Fitting a nanobody to a helix and a strand edge

A helix and an exposed strand edge pose different chemical problems for a binder. The helix presents mostly side chains, here a mix of greasy and polar ones, while the strand offers backbone groups that need well-aligned hydrogen bond partners. This site, on an ABM domain-containing protein from Alphaproteobacteria, combined the two. All the structures and binding changes described here were computed, not observed in an experiment.

The target sequence: MIGRMWTTRVDEARAAEYEAFAREISLPMFRQQPGFLGVAMMRRGEDCVVLTLWQDAGSVADLAGSDSYTRTVSAILAAGFLQGEQTLERYDVHLLADLPT

The starting nanobody: EVQLVESGGGLVQPGGSLRLSCTTSTSISSFFTMGWYRQAPGKQRELVASITNKDLTLYADSMKGRFTISRDNARNTVFLEMNNLTTEDTAVYYCNAYLLEGGTRIKKYWGQGTQVTVSS

The predicted pose of the binder on its target:
């Protein structure tokens, strides 16, 4: 199981647009990907984190290679509410427990 | 360092056409996406068009059918073909690019801008 952590800052005045994009565009895109297991989308002021969970490294590579992901990233970058650099980190998940069903 | 250089701006009559070019100092295949934004006096900068390293395009709704974005990997250049121009298209046009650096970071770059003036 792979944890994929995407980070950005957001223009707080436009945070509702960011959250709407996440709900209406990003989440459906992730749900369509083979090997997608779940997502947590989190904010602290202008700091944003999207943590996605994936079955294996192959599933993460398939996401990165997909046209739907490429279109989604292009669209969120073009929307203009992101600030600073975006970063992407990958983790091996050694424990995942006690999530709601 | 990454540099973006715009060219092709200028004065054109209403109904005319222009082709903007944005040339990069780095291989264009290194950019996740490149695009064009514009800013008219007293307005906020707005998306015109973008193109990904997989040639997937995105246009602002008001630009559809009049403007075409394309890329030439061999020349490290992104083009914006603008047709049927009106005075409302008068703005500074900025080239923009997002670089995936080190496989983990997306960095944003802007050109200096090129003036497009549509006037009779």
């Amino acid at each position: 199981m792979i944890g994929r952590m995407w980070t950005t800052r957001v223009d707080e005045a436009r945070a509702a647009e960011y959250e709407a994009f996440a709900r209406e565009i990003s989440l459906p895109m992730f749900r369509q990907q083979p090997g997608f297991l779940g997502v947590a989308m989190m904010r602290r002021g202008e700091d944003c984190v999207v943590l996605t969970l994936w079955q294996d490294a192959g599933s993460v590579a398939d996401l990165a290679g997909s046209d739907s992901y490429t279109r989604t990233v292009s669209a969120i970058l073009a929307a203009g509410f992101l600030q600073g650099e975006q970063t992407l980190e990958r983790y091996d998940v050694h424990l995942l427990a006690d999530l709601p069903t | 360092e990454v540099q973006l250089v715009e060219s092709g701006g200028g004065l054109v009559q209403p109904g005319g056409s222009l082709r903007l070019s944005c040339t990069t100092s780095t291989s264009i295949s290194s950019f996740f996406t490149m695009g064009w934004y514009r800013q008219a006096p007293g307005k906020q900068r707005e998306l015109v068009a973008s193109i990904t390293n997989k040639d997937l395009t995105l246009y602002a709704d008001s630009m559809k059918g009049r403007f075409t974005i394309s890329r030439d990997n061999a020349r490290n250049t992104v083009f914006l073909e603008m047709n049927n121009l009106t005075t409302e298209d008068t703005a500074v046009y900025y080239c923009n690019a997002y670089l995936l650096e080190g496989g983990t970071r997306i960095k944003k770059y802007w050109g200096q801008g090129t003036q497009v003036t549509v006037s009779s």

Residues were numbered sequentially along each chain, without an antibody numbering scheme. In the starting model, the nanobody's CDR1 and CDR2 loops and part of its framework covered the target's helical stretch from Asp67 to Ala78. CDR3 touched that helix too, and ran alongside target residues Glu85 to Leu88. Each trial was built on, and compared with, the best design so far, called the current lead.

The first trial put tyrosine in place of Phe32, a CDR1 residue that rested on the target's Thr70, Val73 and Leu77. The variant was a poorer predicted binder and could not be placed reliably on the target. The added hydroxyl may have been awkward on this largely nonpolar patch.

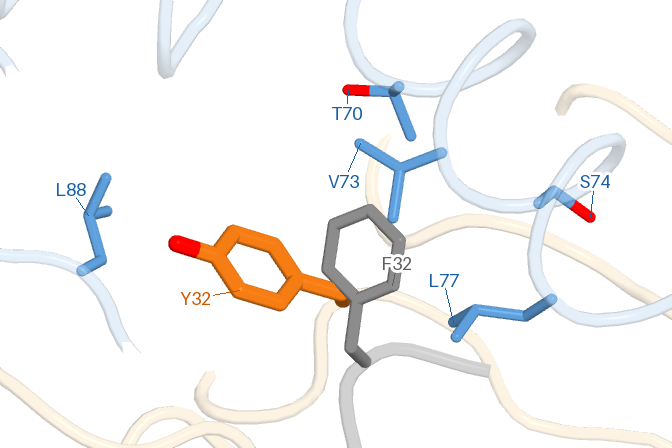
Tyrosine in place of Phe32 near target Thr70, Val73 and Leu77, with the old side chain gray, the new one orange and target residues blue. These views use one predicted model apiece and draw its polar contacts as dashes; some don't hold up in repeat predictions, and the text doesn't count them.

Next came aspartate in place of Tyr98 in CDR3, whose ring lay against target Leu77 and which also hydrogen bonded to that residue's backbone. This gave a poorer predicted binder, with no dependable pose. A short, charged side chain was probably a bad substitute for a ring covering a leucine.

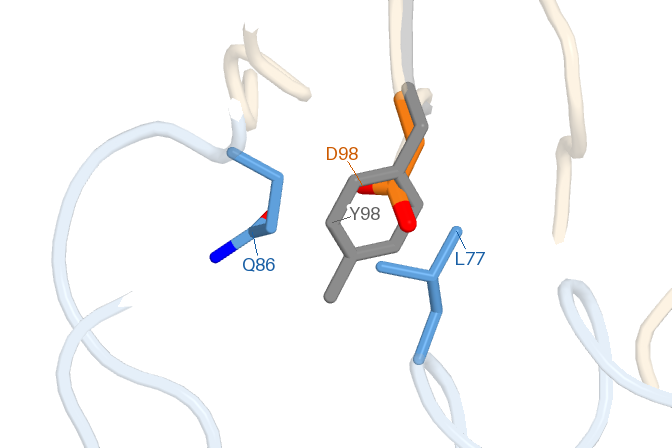
Aspartate in place of Tyr98, overlaid on the earlier design's pose, with target Leu77 and Gln86.

The third trial used leucine in place of Ile106, a CDR3 residue that touched target Gln86 and paired with it backbone to backbone. The result was a far better predicted binder and became the current lead. Leu106 kept the backbone bond but not the packing against Gln86. Elsewhere, the binder's Leu58 lost contact with target Ala75, and its Tyr98 lost the hydrogen bond to target Leu77. These losses did not explain the gain, though moving the side chain's branch away from the backbone may have eased the fit.

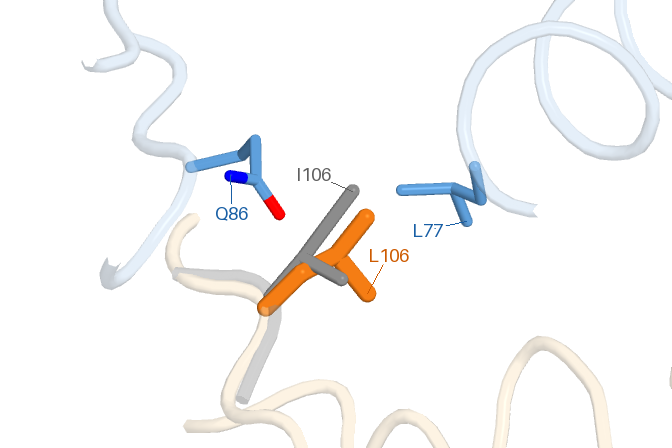
Leucine in place of Ile106, beside target Leu77 and Gln86.

Valine was then tried in place of Met34, a CDR1 residue with no consistent target contact. It made a better predicted binder and was carried forward. Val34 also stayed off the target, but the binder's Tyr37 regained a hydrogen bond, seen in the starting model, to the backbone of target Ala78. The effect may have passed through the nanobody's internal packing.

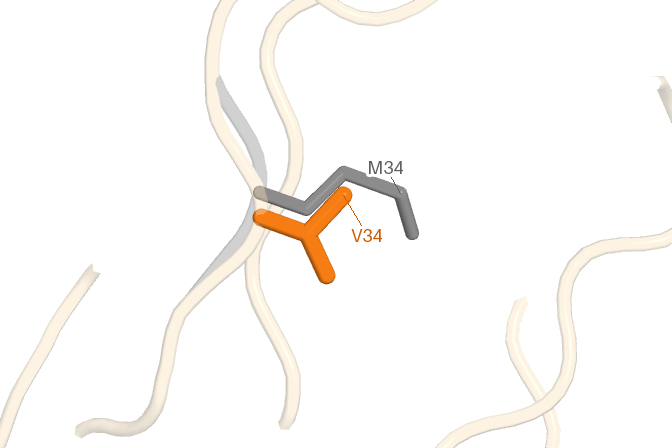
Valine in place of Met34, with no target residue near enough to draw.

The fifth trial put tyrosine in place of Phe32 on this updated lead, where the phenylalanine still covered target Thr70, Val73 and Leu77. Again the variant was a poorer predicted binder. Tyr32 held only Val73, although the binder's Ser50 picked up a hydrogen bond to target Ser74. Reduced coverage of the helix was a plausible cost in this setting.

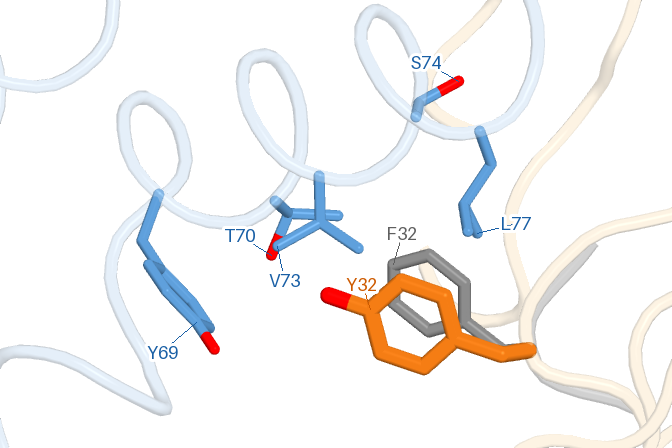
Tyrosine in place of Phe32, facing target Tyr69, Thr70, Val73, Ser74 and Leu77.

The sixth trial combined leucine in place of Ile28 in CDR1 with isoleucine in place of Glu101 in CDR3. Neither original residue had a lasting hold on the target. Together the mutations produced a better predicted binder, and both joined the current lead. The new residues made no steady contact either, and a salt bridge between binder Lys107 and target Glu85 disappeared. The contacts offered no explanation, and neither mutation could be credited alone.

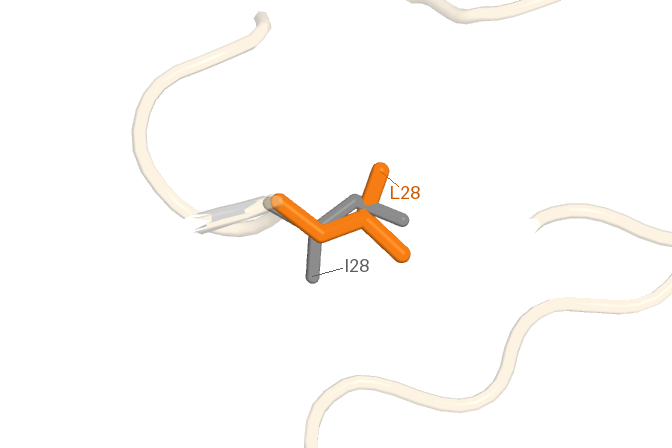
Leucine in place of Ile28, with no target residue within drawing range.

Valine in place of Thr104 was next paired with serine in place of Arg105, both in CDR3. The threonine had shared a backbone hydrogen bond with target Leu88, while the arginine leaned on target Thr87. A poorer predicted binder resulted. Val104 kept the bond and added packing against Leu88, but Ser105 only grazed target Glu85, Gln86 and Thr87. Losing a long, positive side chain near a glutamate may have hurt, though the mutations were not tested separately.

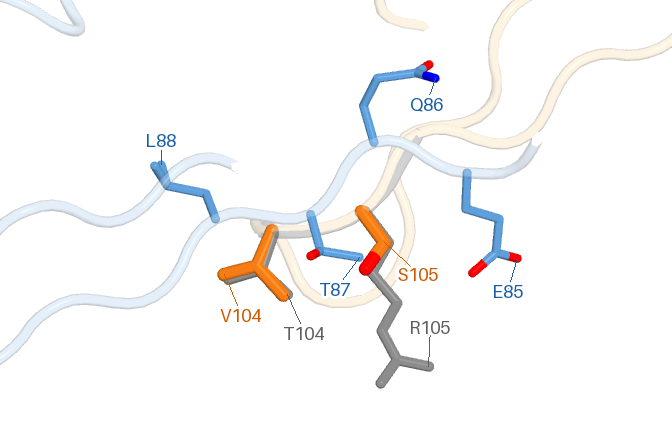
Valine in place of Thr104 and serine in place of Arg105, along target Glu85 to Leu88.

The eighth trial put valine in place of Lys107, a CDR3 residue lying against target Glu85. The variant was about as good a predicted binder as the current lead, which stayed unchanged. Valine made the same contact, suggesting that the lysine's charge added little here.

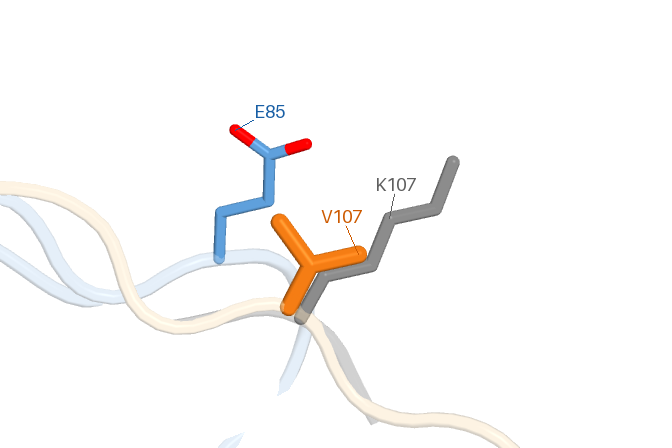
Valine in place of Lys107, next to target Glu85.

Tryptophan in place of Thr104 followed, at the position whose backbone bonded to target Leu88. This design was a poorer predicted binder, even though the bond survived and Trp104 reached target Thr87. As with valine, extra contact did not come with an improvement. A small polar residue may simply have suited this strand edge better.

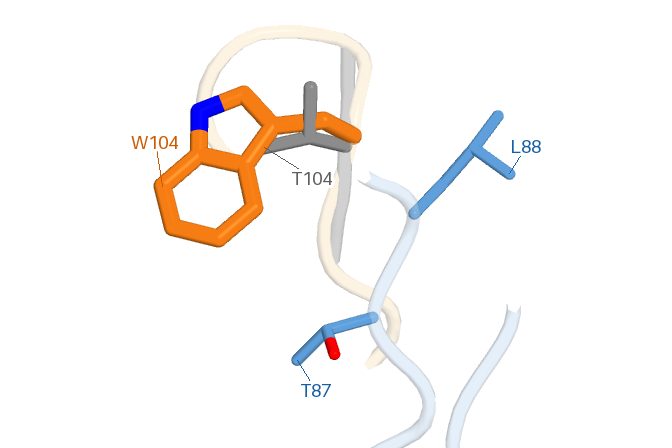
Tryptophan in place of Thr104, with target Thr87 and Leu88.

The tenth trial joined tyrosine in place of Phe32 with tyrosine in place of Asn53 in CDR2. The phenylalanine sat on target Thr70, Val73 and Leu77, whereas the asparagine had no regular partner on the target. The pair yielded a better predicted binder, which became the current lead. Tyr32 packed against Thr70 and Val73, and Tyr53 brushed target Ala64 and Thr70. Since Tyr32 alone had been unfavorable on earlier leads, the gain probably depended on Tyr53 or on the combination.

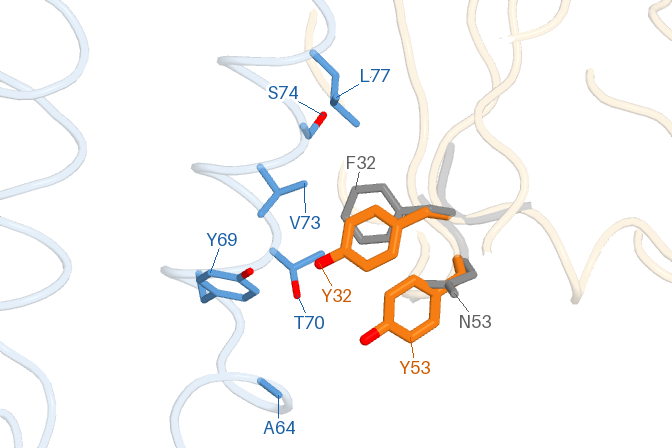
Tyrosines in place of Phe32 and Asn53, near target Ala64, Thr70, Val73 and Leu77.

Serine then went in place of Tyr53, the ring that skimmed target Ala64 and Thr70. The outcome was a far poorer predicted binder. Ser53 made no steady target contact, and its neighbors let go as well: binder Tyr32 left target Thr70, binder Ser50 lost its hydrogen bond to target Ser74, and binder Lys54 lost a salt bridge to target Asp67. Tyr53 seemed to matter by holding nearby residues in position, a role that its own light contacts would not have revealed.

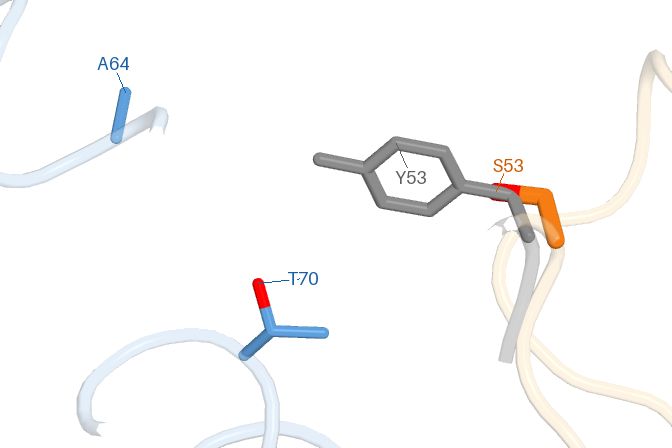
Serine in place of Tyr53, with target Ala64 and Thr70.

The twelfth trial set phenylalanine in place of Tyr98 and valine in place of Leu106. Both CDR3 residues now touched target Leu77, and Leu106 still bonded to the backbone of target Gln86. The variant proved a poorer predicted binder. All those contacts persisted, leaving the cause unclear. Valine branches close to the backbone, like the original isoleucine, but the missing hydroxyl at position 98 could also have been responsible.

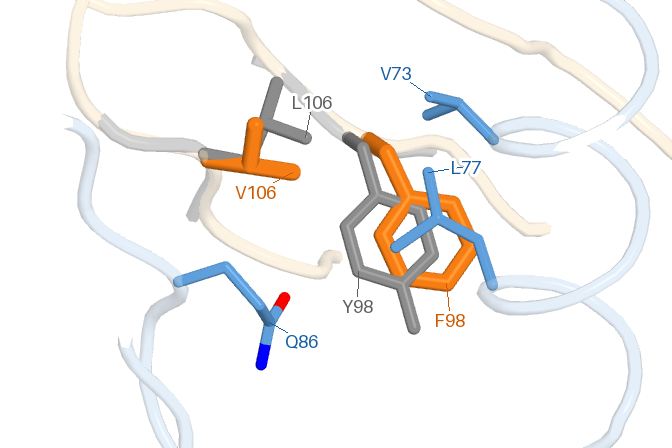
Phenylalanine in place of Tyr98 and valine in place of Leu106, around target Val73, Leu77 and Gln86.

In CDR2, aspartate in place of Thr52 was tried with valine in place of Tyr53. The threonine pressed on target Thr70, and the tyrosine lightly met target Ala64 and Thr70. This was a far poorer predicted binder, and its position on the target was uncertain. Burying a charge against the helix, removing the supporting ring, or both might have accounted for it.

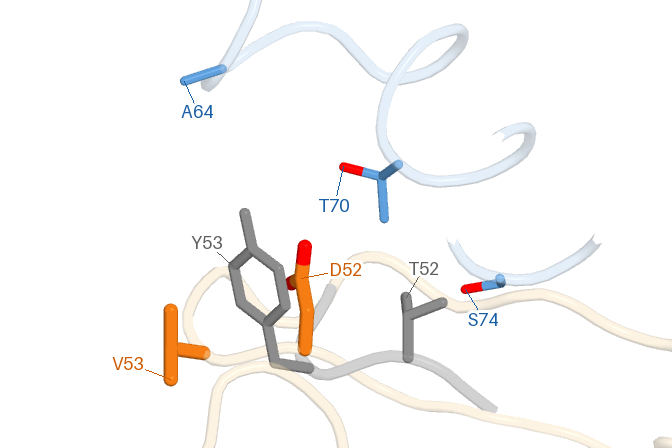
Aspartate in place of Thr52 and valine in place of Tyr53, near target Ala64, Thr70 and Ser74.

The fourteenth trial put glutamines in place of Tyr32 and Lys54. The tyrosine covered target Thr70 and Val73. The lysine, in CDR2, hydrogen bonded to the backbone of target Gly65, formed a salt bridge with target Asp67 and lay across Thr70. A far poorer predicted binder emerged, without a trustworthy pose. Glutamine supplies neither a ring nor a positive charge, and either loss could have mattered.

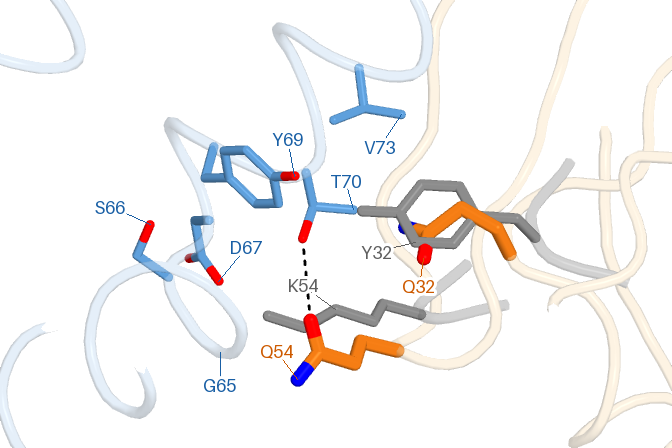
Glutamines in place of Tyr32 and Lys54, with target Gly65, Asp67, Thr70 and Val73.

Isoleucine in place of Tyr32 changed only the residue covering target Thr70 and Val73. It made the nanobody a far poorer predicted binder. Ile32 scarcely reached Val73. The binder's Lys54 and Leu106 gained packing with target Asp67 and Gln86 respectively, but its Tyr37 lost the bond to target Ala78, and its Arg105 and Lys107 stopped packing against target Thr87 and Glu85. Greasiness alone appeared insufficient at position 32 without a ring's reach and flat face.

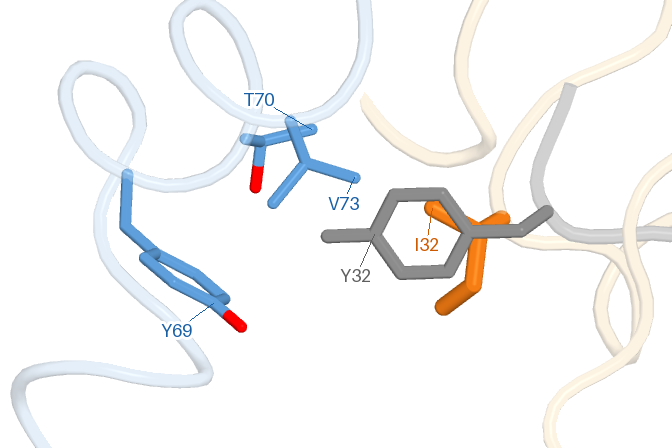
Isoleucine in place of Tyr32, facing target Tyr69, Thr70 and Val73.

The sixteenth trial combined aspartate in place of Tyr32, over target Thr70 and Val73, with asparagine in place of Ser50, the CDR2 residue hydrogen bonded to target Ser74. The variant was a far poorer predicted binder, and no convincing arrangement of the complex was found. A charge on the nonpolar patch was a likely cause, although the larger asparagine may also have crowded the helix.

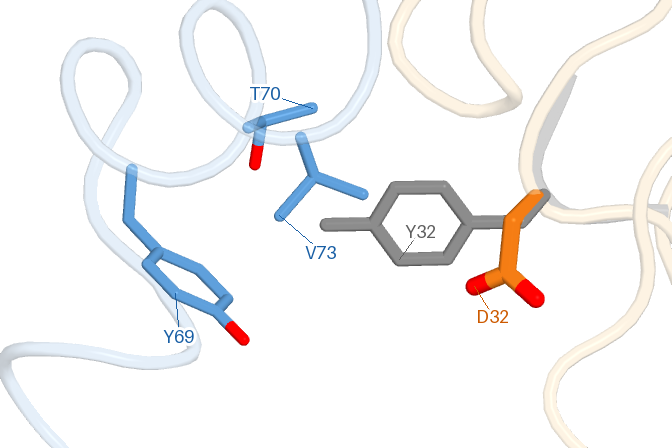
Aspartate in place of Tyr32, overlaid on the earlier design's pose, with target Tyr69, Thr70 and Val73.

The design from the tenth trial was therefore the best overall, carrying Leu28, Tyr32, Val34, Tyr53, Ile101 and Leu106. It was a far better predicted binder than the starting nanobody, and its interface was modelled with confidence.

Its sequence: EVQLVESGGGLVQPGGSLRLSCTTSTSLSSFYTVGWYRQAPGKQRELVASITYKDLTLYADSMKGRFTISRDNARNTVFLEMNNLTTEDTAVYYCNAYLLIGGTRLKKYWGQGTQVTVSS

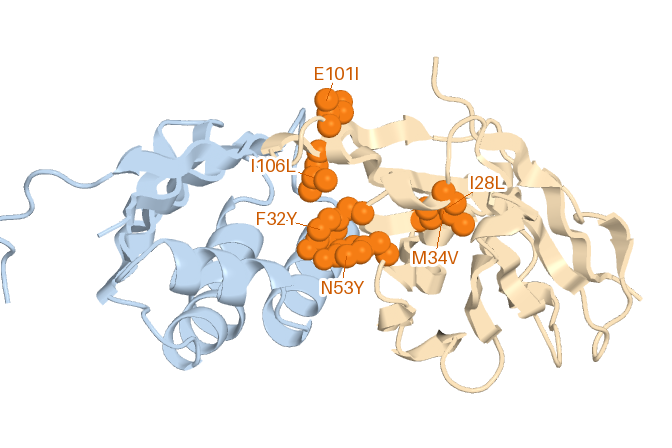
The whole final complex, with the target pale blue, the binder pale orange and side chains that differ from the start as orange spheres.

On the helix, the predictions favored an aromatic ring at binder position 32 over target Thr70 and Val73, with tyrosine favored only when Tyr53 accompanied it. Around these, the best design kept small polar residues at positions 50 and 52 and a lysine at 54 facing target Asp67, though none was tested alone. The binder's Tyr37, Leu47, Leu56 and Leu58 added contacts that were never varied, and its Tyr98 covered target Leu77.

Along the strand, the predictions favored backbone pairing through binder positions 104 and 106, with threonine at the former and leucine at the latter. Binder Arg105 supplied a modelled salt bridge to target Glu85, while position 107 tolerated losing its charge. Designs fared worse in the predictions when they lost the ring at 32 or 53, carried aspartate against the helix, or had a larger hydrophobic residue at 104.